# Side-chain requirements of a nanobody designed against a cyclin-dependent kinases regulatory subunit

The target, a cyclin-dependent kinases regulatory subunit from Sarcopterygii, has the sequence: MAHKQIYYSDKYCDENYEYRHVMLPRELSKQVPKTHLMTEEEWRRLGVQQSLGWVHYMIHEPEPHILLFRRPLPKGQQK

The starting binder, a nanobody (VHH) of 123 residues, has the sequence: ELQLVESGGGLVQAGGSLTVSCAASGFTVNSRAMGWSRQAPGKERELVAAINLGGPTKYADTVKGRFTISRDNAKNTLYLQMNSLKPEDTAMYYCAATGPLGVGWRLSKYAYWGQGTQVTVSG

Modelled complex:
């Protein structure tokens, strides 16, 4: 179970959004705010590396080391 | 150790409704992508519904509009509500979960499986 890296899920889509979840190492998860959704600057400061447009859209309270991201999908692009 | 136990299967008349349940242990149901698959005699297992972290869902075309996947985090349970049942929905229904990084849109991503619950739809 020991890991020291940030792990990134494959992307997944519904009709309107592209999604990804990101798993933090335990020590890094202690820096995740419990009371607000992180801005792009905040999650990049934690070391999360991904392209533009991703929004931290939901706090995953039972497992705070898992961050939930989504971004809008253009109507003509499907994944 | 992760365990998935299905229940709620049974015999139902065509046009009827049924809810099957999947009790999870060893993980929280909202920490994994989860899904329901089914296998009728002589047929390959097919994914019928999936729910990913945060709530996004996907359904097989054959069940869209009739089936609803959901989960209850307080009871640590996954559900499949099946309405407008047809004889071709007769199958063994299996609950499944991915690993922590998995995405539940494809059967190959599911690492953990229950033993199944039989749903039989009579005409």
């Amino acid at each position: 179970m020991a890991h020291k890296q940030i792990y990134y899920s494959d992307k997944y889509c519904d009709e309107n959004y592209e999604y990804r979840h990101v798993m933090l190492p335990r020590e890094l998860s202690k820096q995740v705010p419990k009371t607000h959704l992180m801005t792009e600057e905040e999650w990049r400061r934690l070391g999360v590396q991904q392209s533009l447009g991703w929004v931290h859209y939901m706090i995953h309270e039972p497992e705070p080391h898992i961050l939930l991201f989504r971004r809008p999908l253009p109507k003509g692009q499907q994944k | 150790e992760l365990q998935l136990v299905e229940s709620g299967g049974g015999l139902v008349q065509a046009g009827g409704s049924l809810t099957v349940s999947c009790a999870a242990s060893g993980f929280t149901v909202n920490s994994r992508a989860m899904g329901w698959s089914r296998q009728a005699p002589g047929k390959e297992r097919e994914l019928v519904a999936a729910i990913n972290l945060g709530g996004p869902t996907k359904y097989a075309d054959t069940v869209k509009g009739r089936f609803t996947i959901s989960r209850d985090n307080a009871k640590n349970t996954l559900y499949l509500q099946m309405n407008s049942l047809k004889p071709e929905d007769t199958a063994m229904y299996y609950c499944a979960a991915t690993g922590p990084l998995g995405v539940g849109w494809r059967l190959s991503k599911y690492a953990y499986w229950g033993q199944g619950t039989q749903v039989t739809v009579s005409g």

The site combines the target's strand residues Y19, H21, M23, I66 and L68 with loops around Y7 to E15 and Y57 to H65, so hydrophobic and aromatic side chains lie alongside acidic ones. Both chains are numbered sequentially, without an antibody numbering scheme. Every structure and outcome described here comes from computation, and none has been measured.

In the starting binder's CDR1, N30 makes a backbone hydrogen bond to target H60, and S31 rests against target E63. In CDR2, N52 lies on target Y12, P56 on target Y19, and L53 against the target's H21, I66 and L68. In CDR3, the backbone of P100 hydrogen-bonds to target H21, L101 meets target Y7 and M23, and V103 covers target D10 and Y12. Further along that loop, W105 hydrogen-bonds to the backbone of target C13, and K109 forms a salt bridge with target D10.

Each mutant is made from the best design so far, the incumbent, and compared with it. Its edits are carried forward only if it replaces the incumbent.

## The target's Y12, H21 and H60 loop

The first mutant combines N52→M in CDR2 with P100→S in CDR3 and is predicted to be neutral. Methionine lies against target Y12 as asparagine does, and serine preserves the hydrogen bond to target H21. That bond uses the binder's backbone, which probably explains why it survives a change of side chain.

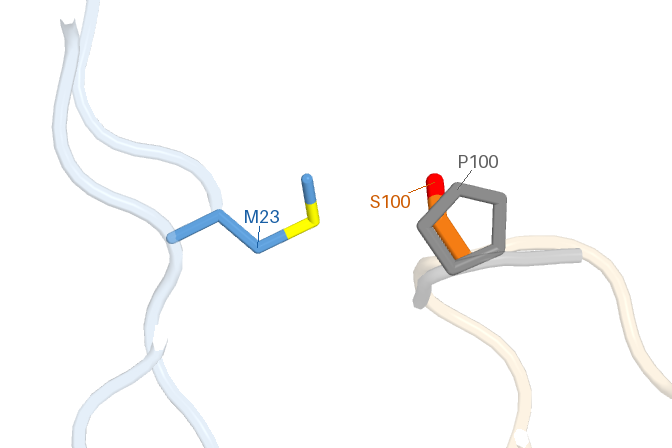
The binder's P100→S edit beside target M23, with the old side chain in gray, the new one in orange and the target in blue. Here and below, any dashes link polar atoms that lie close in one sampled model; the text goes by what most predictions agree on, which may be fewer bonds.

With N30→S and S31→D in CDR1, predicted affinity is essentially unchanged. S30 gives up the backbone hydrogen bond to target H60 and only grazes that residue and target P62. D31 supplies a new hydrogen bond to the same histidine but brings its negative charge close to target E63. Elsewhere, binder L53 gains a backbone hydrogen bond to target Y12, and binder P100 reaches target M23. The gains and penalties may cancel.

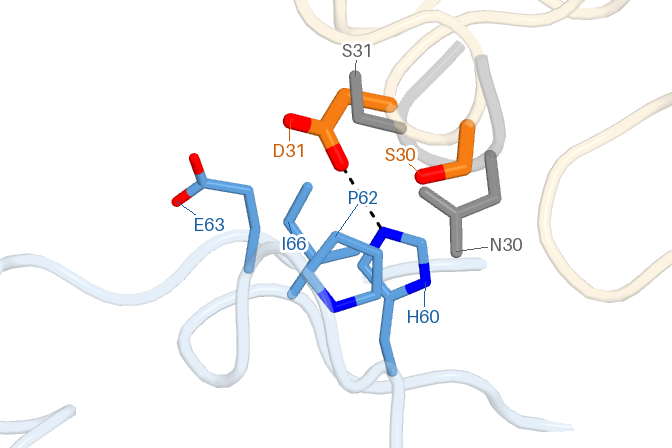
The S31→D and N30→S edits with target H60, P62, E63 and I66.

T28→I, also in CDR1, comes out level in the prediction. Threonine hardly reaches target P62, whereas the larger, nonpolar isoleucine settles against it. This added contact appears to be worth little.

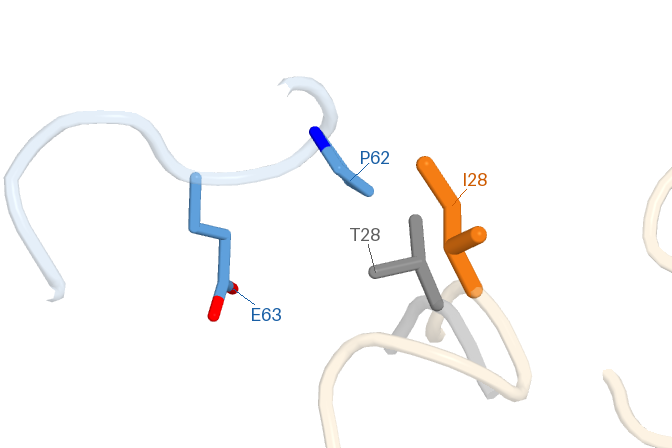
The T28→I edit with target P62 and E63.

The CDR2 pair N52→V and P56→V is predicted to be neutral. The valines inherit the existing contacts, V52 with target Y12 and V56 with target Y19, while binder P100 picks up target M23. A small aliphatic side chain seems an adequate substitute against either ring, and the starting design remains the incumbent.

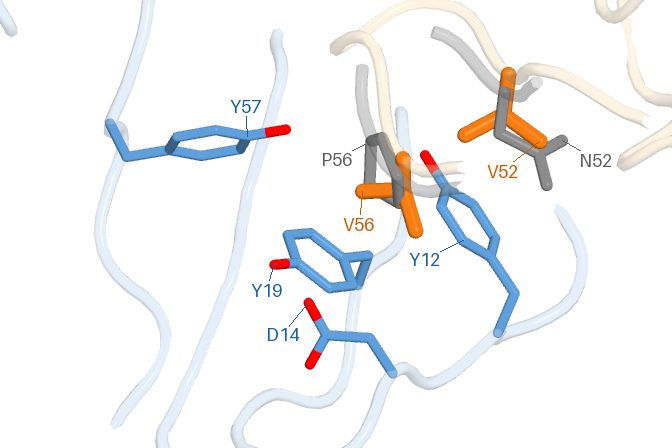
The P56→V and N52→V edits with target Y12, D14, Y19 and Y57.

## CDR3 and the target's charged residues

When P100→R and V103→G are made together in CDR3, predicted affinity rises. R100 keeps the backbone bond to target H21, lies along target M23 and forms a salt bridge with target E63. Arginine suits such a position because it carries a positive charge at the end of an aliphatic stem. G103 exchanges valine's packing against target D10 and Y12 for a backbone hydrogen bond to that aspartate.

Nearby, binder L101 gains contact with target S9 and a backbone-to-backbone hydrogen bond with target D10, although binder L53 loses target I66. Glycine may let the loop settle closer, but neither edit can be credited alone. Both pass into the new incumbent.

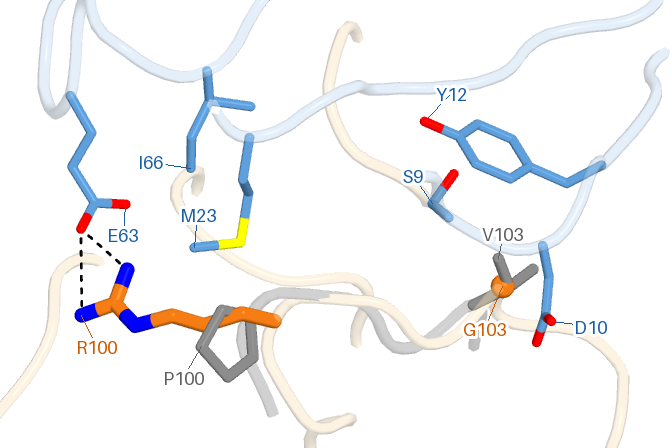
The P100→R and V103→G edits with target S9, D10, Y12, M23, E63 and I66.

The mutant carrying W105→R and A111→K, both in CDR3, is superior by the score and becomes the incumbent. In the design it replaces, W105 no longer holds a steady contact, whereas R105 rests against the target's C-terminal K79. Position 111 has no persistent partner as alanine or lysine. An arginine beside a lysine hardly explains the gain, though the added positive charge may complement the acidic site more generally.

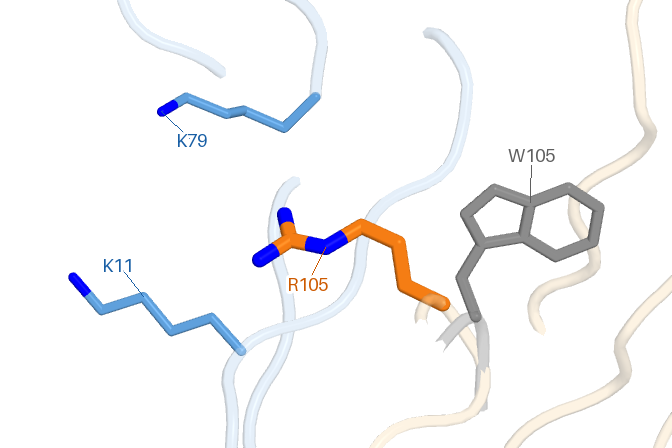
The W105→R edit with target K11 and K79.

## The strand surface and the D10 loop

Combining L53→W in CDR2 with L101→N in CDR3 makes predicted affinity fall sharply. W53 keeps target H21 but trades the target's H60 and L68 for Y12 and I66. N101 stays against target Y7 and makes a backbone hydrogen bond to it, yet loses target S9, M23 and the backbone pairing with target D10. Either the extra bulk at 53 or a polar amide in leucine's place at 101 could be responsible.

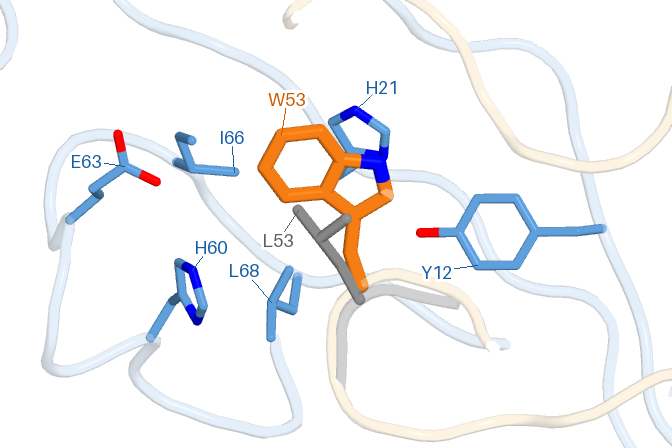
The L53→W edit with target Y12, H21, H60, E63, I66 and L68.

L101→Y alone is predicted to be strongly deleterious. Tyrosine still touches target Y7 and M23, but the contact with target S9 and the backbone bond to target D10 disappear. This single edit shows that position 101 is sensitive in its own right. Plausibly, the long, rigid ring cannot occupy leucine's space without shifting the loop.

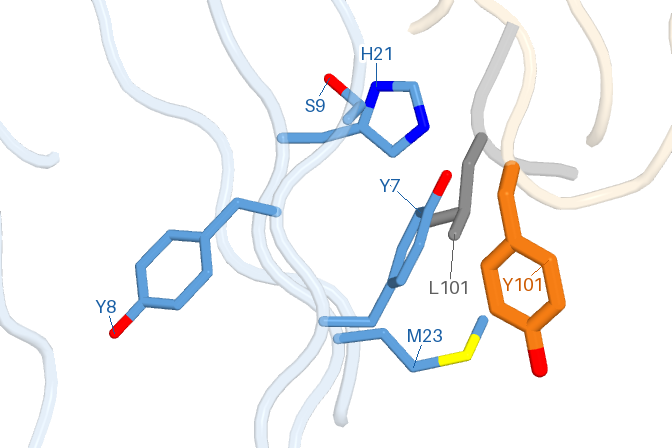
The L101→Y edit with target Y7, Y8, S9, H21 and M23.

The CDR3 mutant with R105→W and K109→E comes out far behind in the prediction. W105 leaves target K79 for target Y12 and C13, hydrogen-bonding to the cysteine's backbone. E109 replaces the salt bridge to target D10 with a close approach of like charges, and binder R106 pairs with that aspartate instead. Repulsion and the loss of positive charge are likely causes, which the new contacts do not offset.

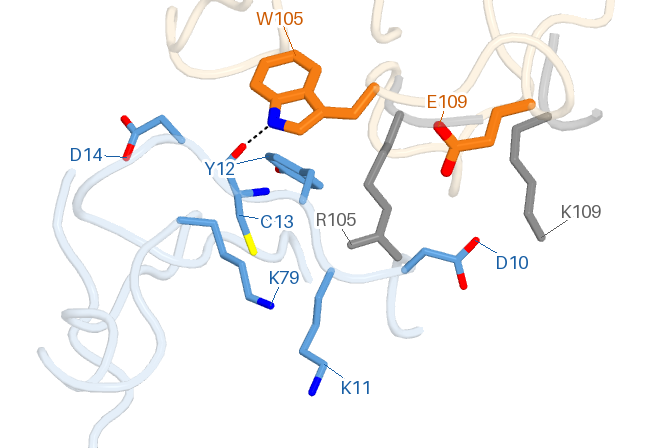
The R105→W and K109→E edits with target D10, K11, Y12, C13, D14 and K79.

## CDR2 along the target's Y12 and Y19

N52→F in CDR2, paired with R100→S in CDR3, leaves predicted affinity about where it was. Phenylalanine keeps the contact with target Y12. Serine retains the backbone bond to target H21 and the contact with target M23, but forfeits the salt bridge to target E63. Binder P56 also gains target D14, while binder L101 loses target S9. Either the salt bridge matters little here or the aromatic ring compensates for it.

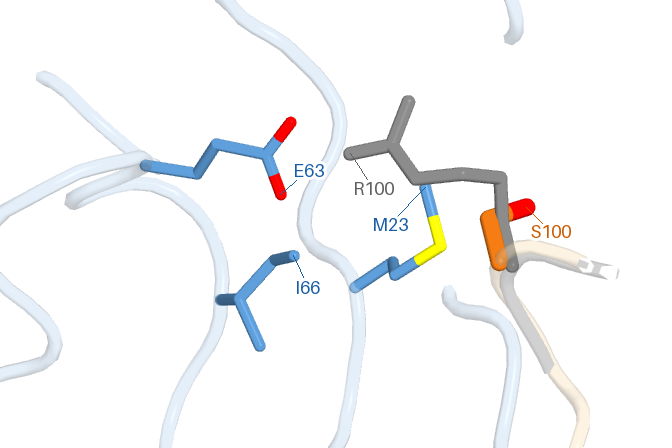
The R100→S edit with target M23, E63 and I66.

With P56→Q in CDR2 and R105→K in CDR3, predicted affinity decreases steeply. In the incumbent, P56 sits against target Y19 and R105 against target K79. The mutant cannot be placed reliably on the target, so no new contacts are available to explain the result. Because lysine conserves the charge, the loss of proline's rigidity or of arginine's shape is a more plausible cause.

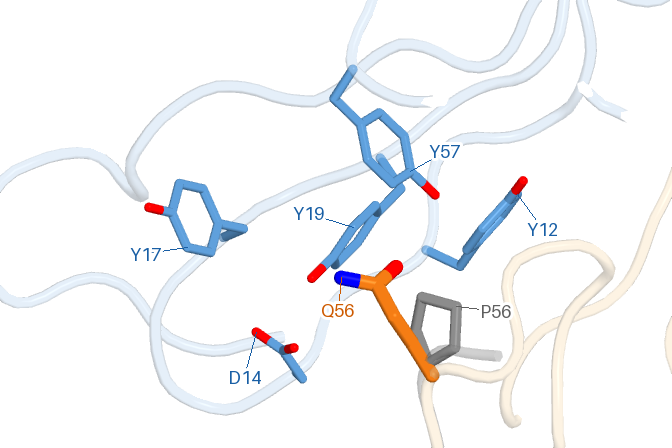
The P56→Q edit, with the mutant laid onto the earlier design's pose, beside target Y12, D14, Y17, Y19 and Y57.

The single edit N52→P is far inferior by the score. Proline still meets target Y12, and binder P56 gains target D14, but the binder's neighbouring L53 comes away from target H60 and L68. Proline restricts the backbone and lacks an amide hydrogen, so it may distort CDR2 in a way that methionine, valine and phenylalanine do not.

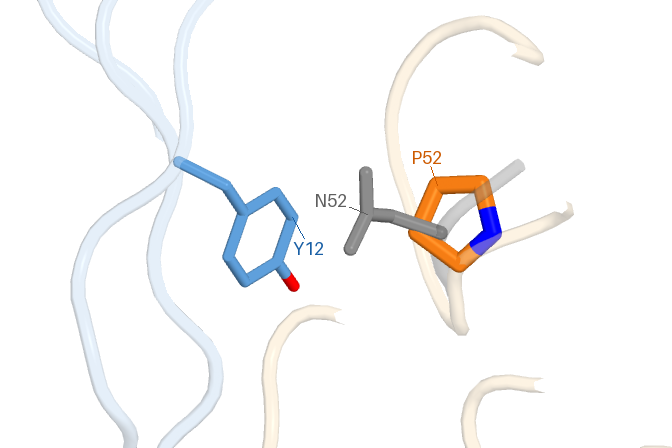
The N52→P edit with target Y12.

## CDR3 beside the target's Y7 to D10

G102→Y in CDR3 is predicted to be neutral. Glycine only brushes target D10 and H21, whereas tyrosine presses against the aspartate. Meanwhile, binder L101 loses target S9, and binder K109 loses its salt bridge to target D10. The new packing may balance these losses, and neither lost contact appears indispensable.

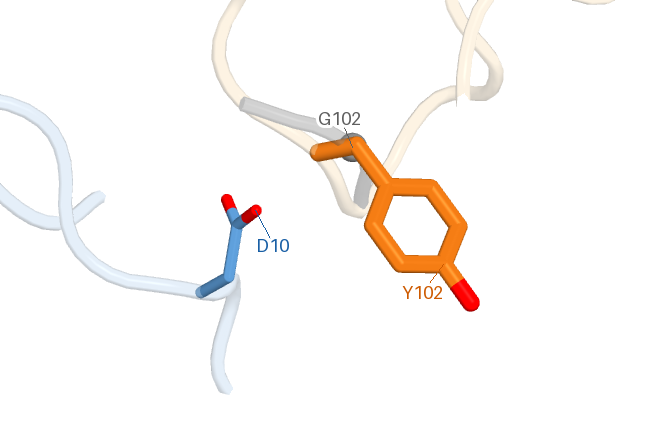
The G102→Y edit with target D10.

For T57→R in CDR2 together with L101→I in CDR3, predicted affinity falls. Binder position 57 remains at the fringe of target C13 and D14 with either side chain. I101 keeps target Y7 and the backbone bond to target D10, but no longer reaches target S9 or M23. Although the edits are not separated, the contacts suggest that isoleucine, branching nearer the backbone, fills this space less well than leucine.

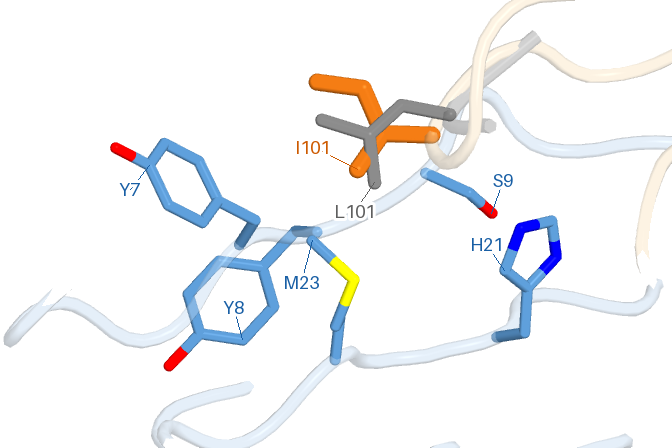
The L101→I edit with target Y7, Y8, S9, H21 and M23.

The CDR3 combination of L101→F and R105→W is predicted to be highly deleterious. F101 retains target Y7, M23 and the backbone bond to target D10, losing only target S9. W105 again exchanges target K79 for target Y12 and C13, with a hydrogen bond to the latter's backbone. These contacts do not readily explain so large a decline, which may reflect a poorly fitting ring at 101, the lost charge at 105, or both.

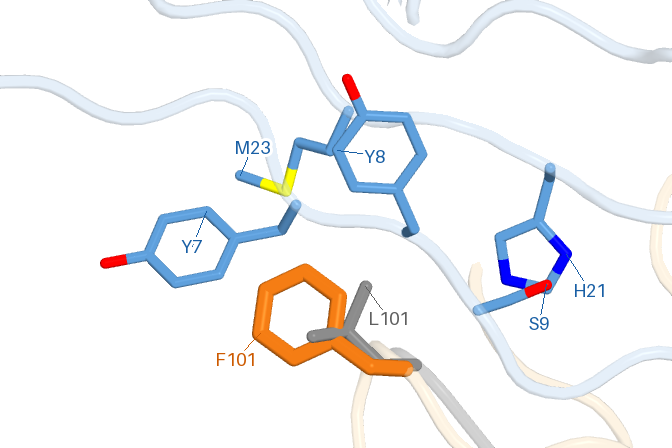
The L101→F edit with target Y7, Y8, S9, H21 and M23.

## The target's Y12 to E15 segment and E63

N52→Y, alone in CDR2, is predicted to be beneficial and enters the incumbent. Where asparagine contacts only target Y12, tyrosine extends to target C13 and hydrogen-bonds to its backbone. The ring probably supplies packing while the hydroxyl supplies a polar anchor. Methionine, valine, phenylalanine and proline all lack such a group, and none of their mutants improves the prediction.

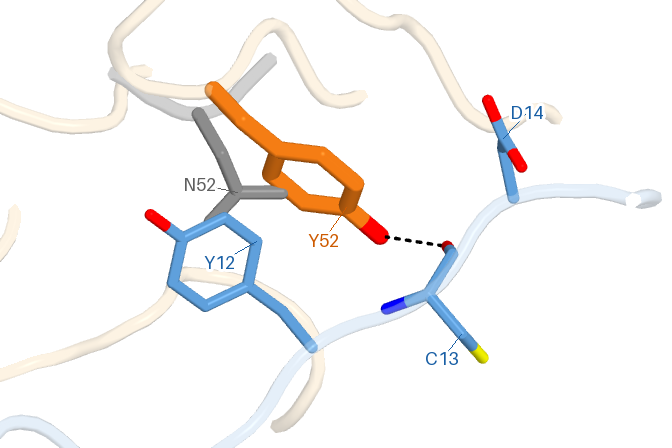
The N52→Y edit with target Y12, C13 and D14.

The mutant with T57→Y in CDR2 and R100→L in CDR3 comes out well behind in the prediction, with a large drop. In the incumbent, T57 scarcely meets target D14, whereas R100 engages target H21, M23 and E63. No dependable arrangement of the mutant complex emerges, so its contacts are unknown. Leucine cannot form a salt bridge, but the bulk added at binder position 57 may also contribute.

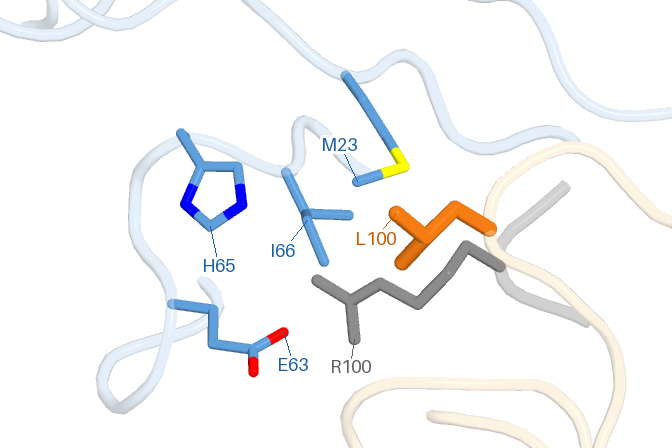
The R100→L edit with target M23, E63, H65 and I66.

After Y52→M and R100→S, predicted affinity decreases greatly. The modelled placement is again too uncertain to interpret. Chemically, methionine lacks the hydroxyl likely to bond with target C13, and serine lacks the charge that pairs with target E63. The same residues are neutral in the starting design, but here they replace side chains that appear to contribute more.

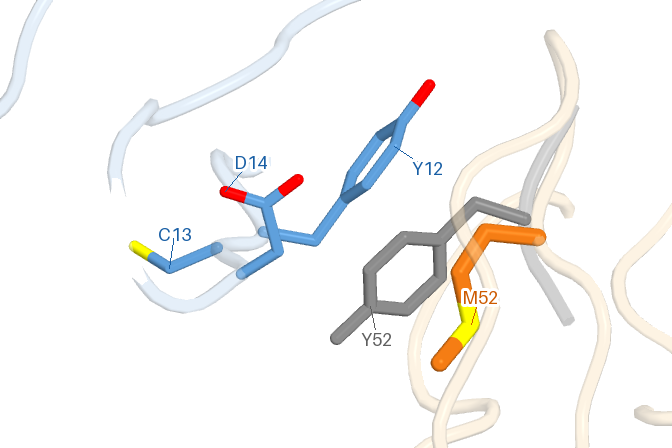
The Y52→M edit with target Y12, C13 and D14.

K58→I in CDR2 with R100→N in CDR3 is inferior by the score. I58 touches target D14 in place of lysine's salt bridge to target E15. N100 keeps the backbone bond to target H21 and the contact with target M23, but loses the salt bridge to target E63. Binder Y52 gains target Y19, apparently too little to make up for the missing charge pairs.

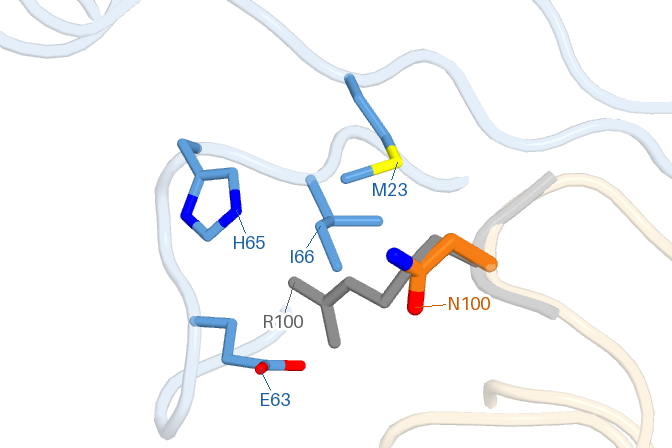
The R100→N edit with target M23, E63, H65 and I66.

## The interface as a whole

The best design overall carries N52→Y, P100→R, V103→G, W105→R and A111→K, and has the sequence: ELQLVESGGGLVQAGGSLTVSCAASGFTVNSRAMGWSRQAPGKERELVAAIYLGGPTKYADTVKGRFTISRDNAKNTLYLQMNSLKPEDTAMYYCAATGRLGGGRRLSKYKYWGQGTQVTVSG

Its predicted affinity is far above that of the starting design, and its interface is modelled with confidence. In this complex, binder R105 lies against target Y12 and C13 rather than K79, and the binder's framework residue K64 joins K58 in pairing with target E15.

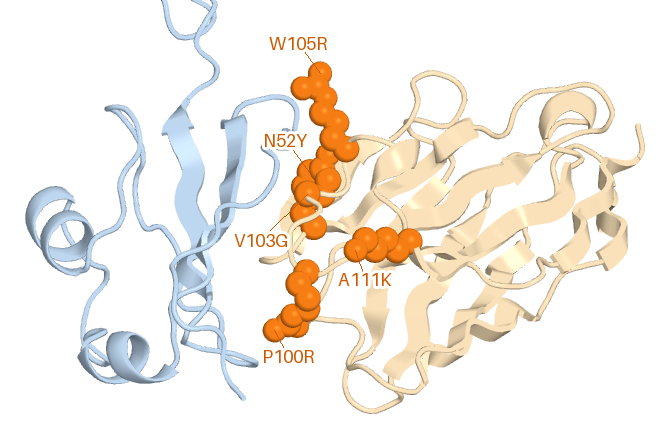
The whole final complex, with the target in pale blue, the binder in pale orange and the side chains that differ from the start as orange spheres.

Against this target, the predictions favor closely fitted hydrophobic residues accompanied by positive charge. The clearest preferences, each supported by a single edit, are for leucine at binder position 101, against target Y7, S9 and M23 with its backbone bonded to target D10, and for tyrosine at 52, against target Y12 and bonded to the backbone of target C13. Binder L53 and P56 cover the strand surface and are reasonable to retain, although valine appears tolerated at 56.

On the less direct evidence of paired edits, the predictions also favor arginine at binder position 100, spanning target M23 and E63, together with glycine at 103. They likewise support lysines at 58 and 109, facing target E15 and D10, and arginine at 105, which arrives with a lysine at 111 that makes no steady contact. The CDR1 edits tried offer no predicted gain. The changes to avoid, by these predictions, are proline at 52, an aromatic, polar or β-branched replacement for leucine at 101, an acidic residue facing target D10, and combinations that strip positive charge from the interface.